Side-chain swaps in an antibody against NifU-like protein

The surface this antibody covers on NifU-like protein combines strands bearing charged and hydrophobic side chains, cysteine-containing loops, and a neighboring helical patch. The binder is an Fv, a pair of heavy-chain and light-chain variable domains.

Target sequence: MQYTEKVMEHFMNPHNVGVIENPSGYGKVGNPSCGDIMEIFIKVEDNIITDVKFRTFGCASAIASSSVSTELIMGKTVDEALALTNKKVVEALGGLPPVKMHCSVLAEEAIKLAIEDYLSKKDKKEEK

Starting antibody: VH: QVQLQQWGAGLLKPSETLSLTCAVYGGSISDYLWSWIRQPPGKGLEWIGEILDDGRTNYNPSLKSRVTMSVDTSKNQFSLKVSSVTAADTAVYFCARRNYNIGGPDVWGKGTTVTVSS VL: QSVLTQPPSASGTPGQRVSISCSGSSSNLGSSDVWWYQQLPGTAPKLLIFHDSFRPSGVPDRFSGSKSGTSASLAISGLRSEDEADYYCAAWDSSLGARVFGTGTKVTVL

Predicted complex (target, then binder):
């Protein structure tokens, strides 16, 4: 299986690995088809994502997709981060092997869930 | 360095429940996935399943109806139960860590021999 | 219940190279990375190779791994008597929804 230099950089030296204790939003996805588990933690201040952390238990592609996705959304507005697609994740990695394309979809899904979690919590506070 | 210590009853009768515990030292149970793998005498390795700190599990479908795993974060321990054992469940049982950057079992306990009598 | 097939044995003399194959399918090696484990007699398995070809710290570079299509290979160069052990490949199988281990290869140093 041939990986790009960018995939190898993010796999070997992943960025933003860890957890956020009281995150503004949290997303967790798993896929029994590939055995991967991906968690994304975000902090949001004034509609801007100010911190992002991840943990991914899976293949090299899943780790690299998580790592690059955290960089793609860091400093973005909530709406910009919600618009992140697996296609942009794959572009930032310089491509993925066809059999590994689902790893970029997991990253997109995890980020969407984290943002949806944040928006759900924000809406409840504003209704009170 | 993460180290695993495991224990449990080693001799069972058919129909009993196997119960094993694994304690985690040198790391937090919340940082990793935790696996159980077994090896019947003279045979290969069989993955039983894994558990996250939030209680989410993934069990080998061949064993799923009889397997329960649990985590006790306050004790930094995780456990395996296998119900309705038979002689086919005789094996050495290992607990193991699945590290996020390794993606598979990397640190293993020493194993617990379990024998199901006839 | 393994879907990863390995030769039951392999042998060599000290200093030689031994290769161990692991044959699978599109549902496992065709999409999953491969892991390799060494199991010395009476001990727990030890991780040798992860994500097809990477070595954990402390594993000598005479151990190497590769994967192509639905097959993987572990090579041991500069064979030593301490390498006499059982070797297992492992992967995720998407059809079974389980991690699977290979049938195992006993390496004998002559």
């Amino acid at each position: 299986m041939q990986y790009t230099e960018k995939v190898m950089e993010h796999f070997m030296n992943p960025h933003n690995v860890g957890v956020i204790e009281n995150p503004s939003g949290y997303g967790k996805v798993g896929n029994p088809s590939c055995g991967d588990i991906m968690e994304i933690f975000i902090k949001v201040e004034d509609n801007i994502i100010t911190d992002v952390k991840f943990r991914t238990f899976g293949c090299a592609s899943a780790i690299a997709s998580s790592s690059v996705s955290t960089e793609l959304i860091m400093g973005k507005t909530v709406d910009e981060a919600l618009a992140l697609t697996n296609k942009k994740v794959v572009e930032a990695l310089g491509g993925l092997p066809p059999v590994k394309m689902h790893c970029s979809v997991l990253a997109e899904e995890a980020i969407k869930l984290a943002i949806e979690d944040y928006l759900s919590k924000k809406d409840k506070k504003e209704e009170k | 360095q993460v180290q695993l210590q495991q224990w449990g009853a080693g001799l069972l009768k058919p129909s009993e429940t196997l119960s094993l515990t694994c304690a985690v030292y040198g790391g937090s149970i919340s940082d990793y996935l935790w696996s159980w793998i077994r090896q019947p005498p003279g045979k290969g390795l069989e993955w039983i399943g894994e558990i996250l700190d939030d209680g989410r599990t993934n069990y080998n479908p061949s064993l799923k109806s009889r397997v329960t795993m649990s985590v006790d974060t306050s004790k930094n321990q995780f456990s395996l139960k296998v119900s309705s054992v038979t002689a086919a469940d005789t094996a050495v049982y290992f607990c193991a860590r699945r590290n996020y950057n390794i993606g598979g079992p990397d640190v293993w306990g020493k194993g617990t021999t379990v024998t199901v009598s006839s | 219940q393994s879907v990863l097939t390995q030769p039951p044995s392999a042998s060599g003399t000290p200093g030689q190279r031994v290769s161990i194959s692991c044959s699978g399918s599109s549902s496992n090696l065709g999409s999953s990375d491969v892991w390799w484990y060494q199991q010395l007699p009476g001990t727990a398995p030890k991780l040798l190779i992860f994500h097809d070809s990477f070595r954990p710290s402390g594993v000598p570079d005479r151990f190497s791994g590769s994967k192509s299509g639905t097959s993987a290979s572990l090579a041991i160069s500069g064979l030593r008597s301490e390498d006499e052990a059982d070797y297992y490949c492992a992967a995720w199988d998407s059809s079974l929804g389980a991690r699977v281990f290979g049938t195992g290869t006993k390496v004998t140093v002559l």

Residues are numbered sequentially along each chain, without an antibody numbering scheme. All structures and binding outcomes here come from computational prediction, and none is measured.

At the start, the heavy chain covers target Ile37 and Phe57 on the strands, while the light chain meets the loops around target Cys34 and Cys59 and reaches target Phe11 and Lys100 in the helices. Each round modifies the running best and is compared with it.

Round 1 swaps heavy-chain tyrosine 100 to phenylalanine, which is predicted to be harmful. The tyrosine rests against target Val17 and Phe57, whereas the variant cannot be placed reliably on the target. Only a hydroxyl is removed, which suggests that polarity matters here. The starting design remains the running best.

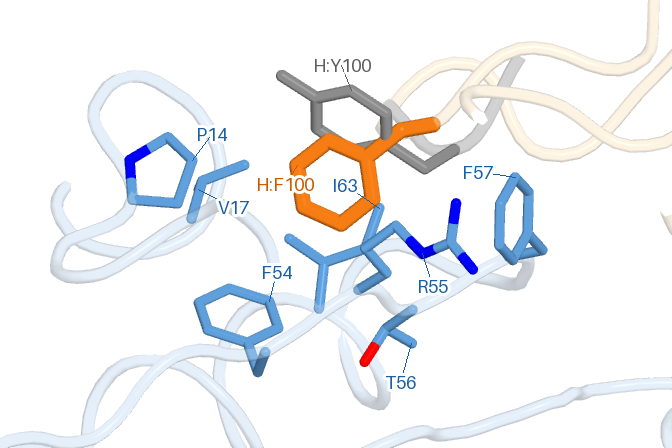
Heavy-chain tyrosine 100 to phenylalanine, with the old side chain gray, the new one orange, and target residues including Val17 and Phe57 blue. Dashes in these pictures mark polar contacts in a single prediction; the description keeps to bonds found in a majority of the models.

Round 2 changes heavy-chain asparagine 101 to valine and comes out behind in the prediction. The asparagine only grazes target Phe11 and Ile63, and the valine variant has no dependable pose. A short, branched side chain may be the wrong shape to reach these hydrophobic neighbors. The swap is dropped.

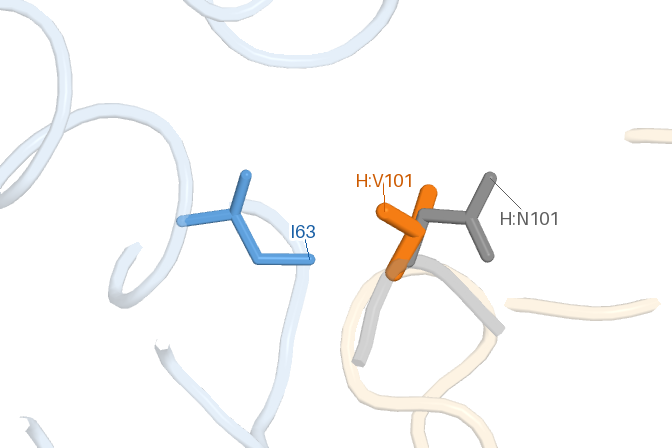
Heavy-chain asparagine 101 to valine, beside target Ile63.

Round 3 combines heavy-chain aspartate 54 to glutamate with heavy-chain asparagine 101 to phenylalanine, and the calculation favors the pair. Heavy-chain Glu54 loses the aspartate's salt bridge to target Lys28 and finds no lasting partner. Heavy-chain Phe101 settles against target Phe11, and light-chain Trp92 gains packing with target Ser33. Ring-to-ring contact is a plausible source of the gain, but neither swap is isolated here. Both carry forward.

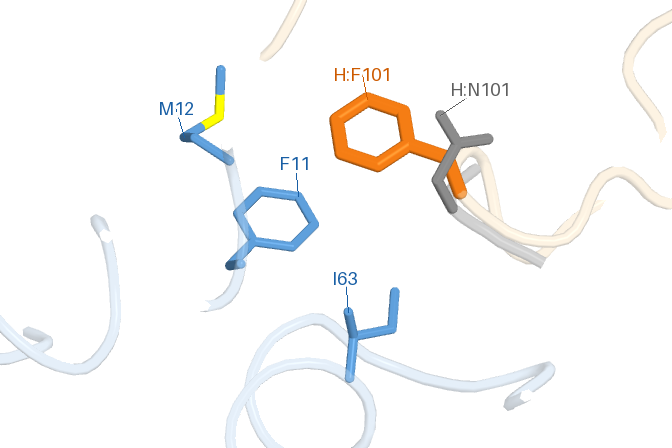
Heavy-chain asparagine 101 to phenylalanine, with target Phe11, Met12 and Ile63.

In round 4, heavy-chain tyrosine 100 to leucine is strongly disfavored by the calculation. The tyrosine's contacts with target Val17 and Phe57 give way to an uncertain placement of the antibody. As with phenylalanine, a purely hydrophobic replacement seems a poor match, and the running best stands.

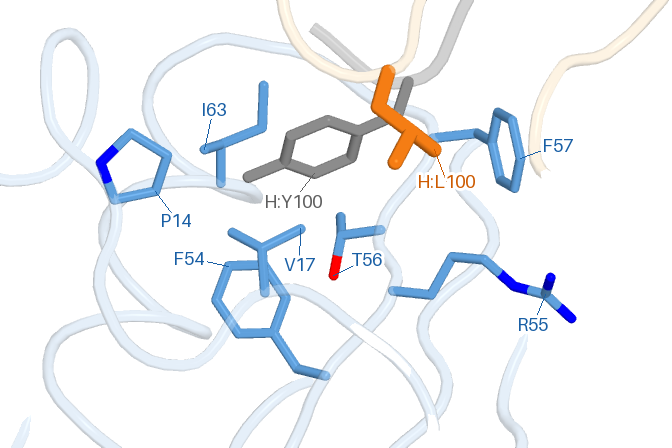
Heavy-chain tyrosine 100 to leucine, near target Val17, Phe57 and Ile63.

Round 5 takes heavy-chain tyrosine 100 to aspartate and comes out far ahead in the prediction. The aspartate still touches target Phe57 but gives up target Val17, while light-chain Trp92 loses its packing and hydrogen bond with target Ser33. These losses do not explain the gain. A small acidic group might suit the neighborhood of target Arg55, although no salt bridge is seen. Heavy-chain Asp100 joins the running best.

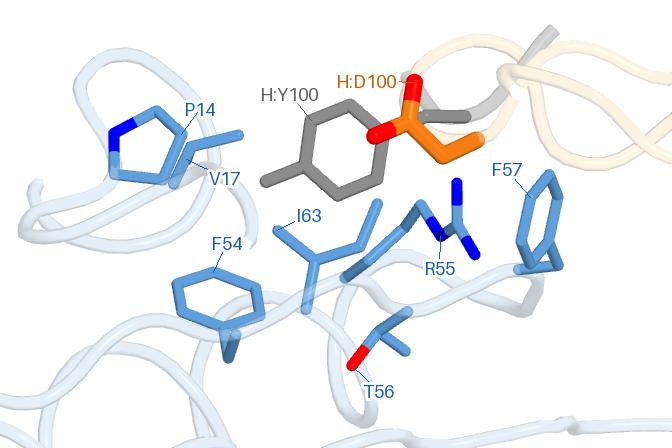
Heavy-chain tyrosine 100 to aspartate, with target Val17, Arg55 and Phe57.

Round 6 swaps heavy-chain glutamate 54 to aspartate, and this is predicted to be very harmful. The glutamate has no persistent target contact, yet the aspartate variant yields no trustworthy pose. The contacts offer no explanation, especially since aspartate forms a salt bridge here in the starting design. Glutamate stays.

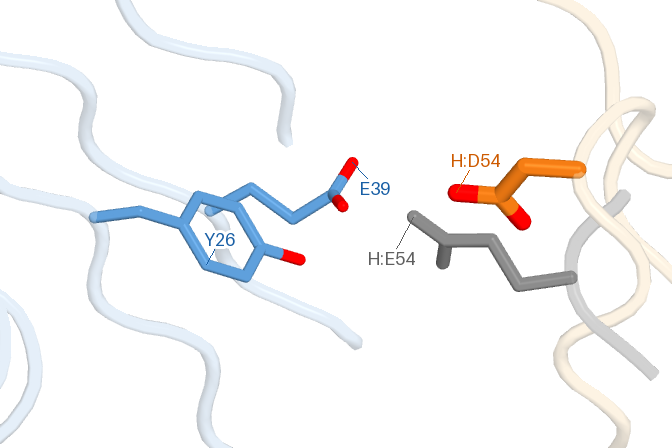
Heavy-chain glutamate 54 to aspartate, near target Tyr26 and Glu39.

In round 7, heavy-chain arginine 98 to tyrosine falls far behind in the prediction. The arginine hydrogen-bonds to the backbone of target Gly35 and Phe57 and also lies against the latter. With tyrosine, the complex is too uncertain to interpret. A single hydroxyl on a rigid ring probably cannot replace arginine's several hydrogen-bond donors, and the arginine is retained.

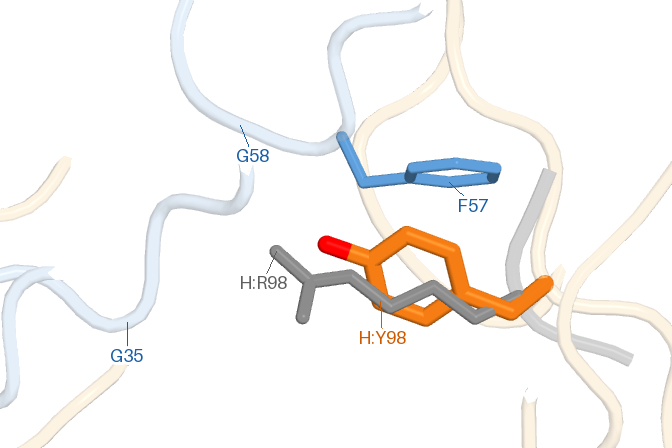
Heavy-chain arginine 98 to tyrosine, with target Gly35, Phe57 and Gly58.

Round 8 pairs heavy-chain aspartate 100 to proline with light-chain tryptophan 92 to leucine, and the calculation strongly disfavors the result. Beforehand, the aspartate touches target Phe57, while the tryptophan covers target Cys34 and Gly35 and hydrogen-bonds to the backbone of target Pro32. Afterward there is no reliable pose. Proline may distort the heavy-chain loop, and leucine lacks both the broad ring and its donor nitrogen. Either could be responsible, and neither is kept.

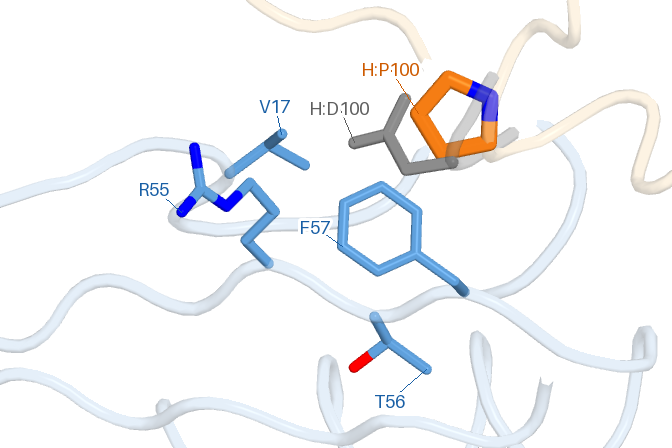
Heavy-chain aspartate 100 to proline, near target Val17, Arg55 and Phe57.

Round 9, heavy-chain arginine 56 to isoleucine, is predicted to be harmful. The arginine hydrogen-bonds to target Tyr26, leans on target Lys28 and forms a salt bridge with target Glu39. Isoleucine keeps the lysine contact and adds target Ile37, but loses both polar links. Elsewhere, light-chain Trp92 regains its contacts with target Ser33, and light-chain His51 loses target Ala60. The new packing apparently fails to cover the losses, so the running best is unchanged.

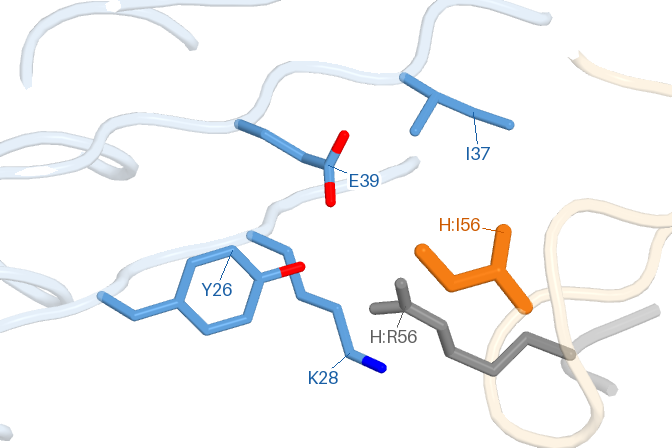
Heavy-chain arginine 56 to isoleucine, with target Tyr26, Lys28, Ile37 and Glu39.

Round 10, heavy-chain arginine 56 to tyrosine, is predicted to be helpful. Tyrosine also gives up the links to target Tyr26 and Glu39, and it meets target Lys28 and Ile37 just as isoleucine does. The partners alone therefore cannot explain the difference. Perhaps a broad ring with a polar tip covers this mixed surface better than a short branched group. Heavy-chain Tyr56 carries forward.

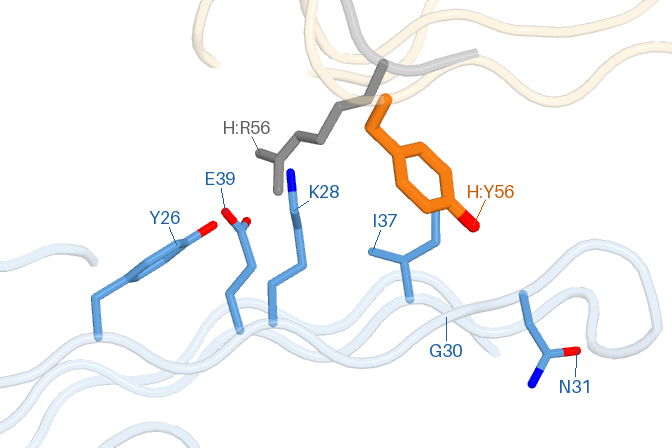
Heavy-chain arginine 56 to tyrosine, with target Tyr26, Lys28, Ile37 and Glu39.

Round 11 changes heavy-chain aspartate 100 to tryptophan and heavy-chain phenylalanine 101 to isoleucine, and comes out far behind in the prediction. The outgoing residues contact target Phe57 and Phe11, respectively, and the variant has no convincing placement. This fits the earlier results for hydrophobic replacements at heavy-chain position 100 and valine at 101, but the two effects cannot be separated. Both swaps are discarded.

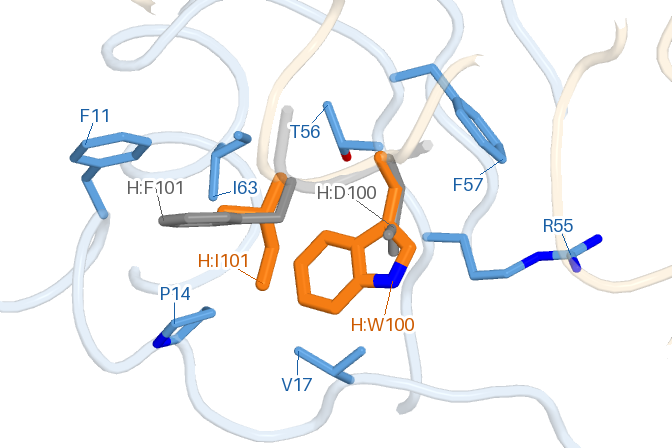
Heavy-chain aspartate 100 to tryptophan and phenylalanine 101 to isoleucine, near target Phe11, Val17 and Phe57.

In round 12, light-chain aspartate 33 to tyrosine is heavily disfavored by the calculation. The aspartate sits against target Cys59, accepts a hydrogen bond from the backbone of target Ala60 and forms a salt bridge with target Lys100. Tyrosine leaves the pose unresolved, plausibly because it removes the charge and crowds a site suited to a small acid. The aspartate stays.

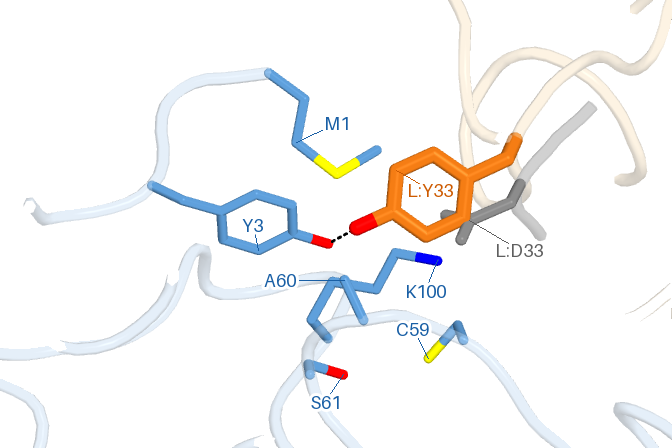
Light-chain aspartate 33 to tyrosine, with target Cys59, Ala60 and Lys100.

Round 13 swaps heavy-chain arginine 98 to tyrosine, now alongside heavy-chain Tyr56, and this is predicted to be very harmful. Here the contacts can be read. The new ring keeps the packing against target Phe57, and heavy-chain Leu52 gains a contact there too, but both hydrogen bonds to the target backbone disappear. That supports the inference that those bonds are arginine's main contribution. The running best keeps it.

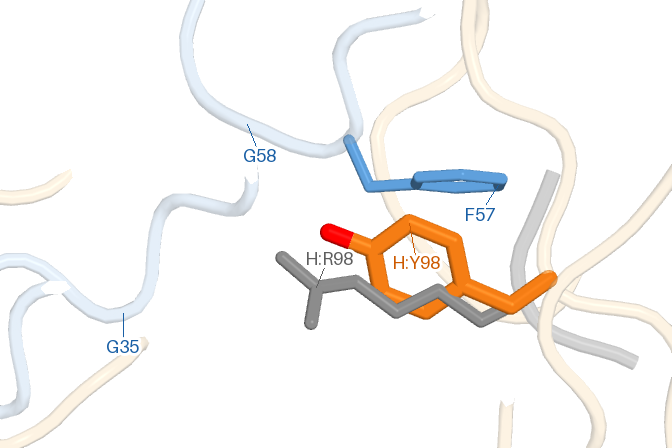
Heavy-chain arginine 98 to tyrosine, beside target Gly35, Phe57 and Gly58.

Round 14 takes heavy-chain glutamate 54 to aspartate in the same background and comes out ahead in the prediction. Where glutamate has no stable partner, aspartate makes a salt bridge with target Lys28, despite sitting near the like charge of target Glu39. The only difference from round 6 is tyrosine in place of arginine at heavy-chain position 56, so the effect appears to depend on that neighbor. The swap is kept.

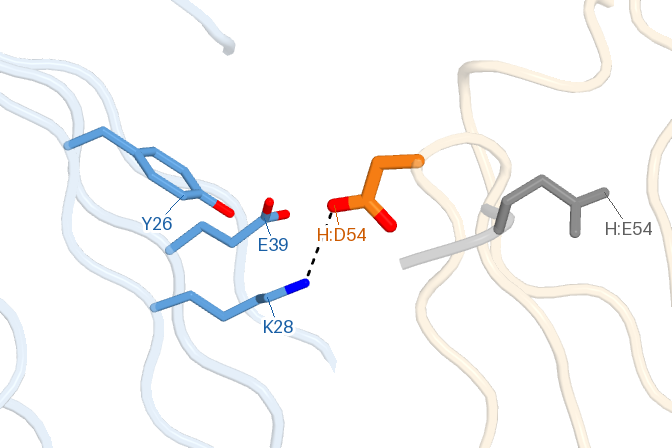
Heavy-chain glutamate 54 to aspartate, with the old binder laid onto the new pose, near target Tyr26, Lys28 and Glu39.

The best design overall is the one from round 14: VH: QVQLQQWGAGLLKPSETLSLTCAVYGGSISDYLWSWIRQPPGKGLEWIGEILDDGYTNYNPSLKSRVTMSVDTSKNQFSLKVSSVTAADTAVYFCARRNDFIGGPDVWGKGTTVTVSS VL: QSVLTQPPSASGTPGQRVSISCSGSSSNLGSSDVWWYQQLPGTAPKLLIFHDSFRPSGVPDRFSGSKSGTSASLAISGLRSEDEADYYCAAWDSSLGARVFGTGTKVTVL

It comes out far ahead of the start in the prediction, with a confidently modelled interface. Its net swaps, all heavy-chain, are arginine 56 to tyrosine, tyrosine 100 to aspartate and asparagine 101 to phenylalanine.

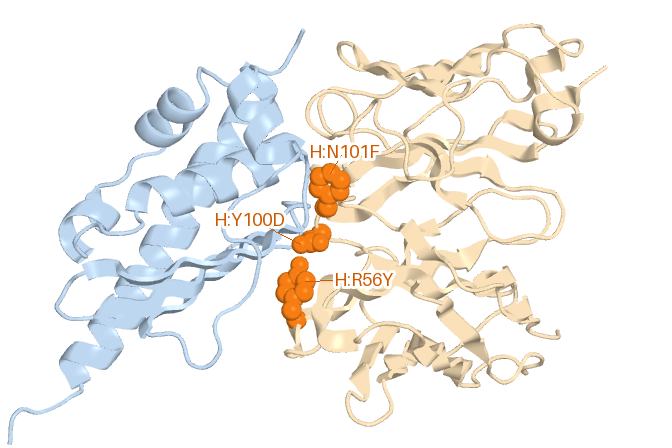
The whole final complex, with the target pale blue, the binder pale orange, and side chains that differ from the start as orange spheres.

For this target, the predictions favor specific polar anchors surrounded by aromatic packing. Heavy-chain position 98 wants arginine to bond with the backbone of target Gly35 and Phe57, and light-chain position 33 wants a small acid facing target Ala60 and Lys100. Aspartate is favored at heavy-chain position 100, and at heavy-chain position 54 when heavy-chain Tyr56 covers target Ile37. Heavy-chain Phe101 against target Phe11 and light-chain Trp92 over target Cys34 and Gly35 also look useful, though their support comes from paired swaps. Heavy-chain Leu33 and light-chain His51 and Phe54 add packing but are untested.

The predictions argue against tyrosine at either anchor, purely hydrophobic residues at heavy-chain position 100, and short branched side chains at heavy-chain positions 56 and 101. They also favor choosing heavy-chain positions 54 and 56 together, since the same swap can help or harm depending on its neighbor.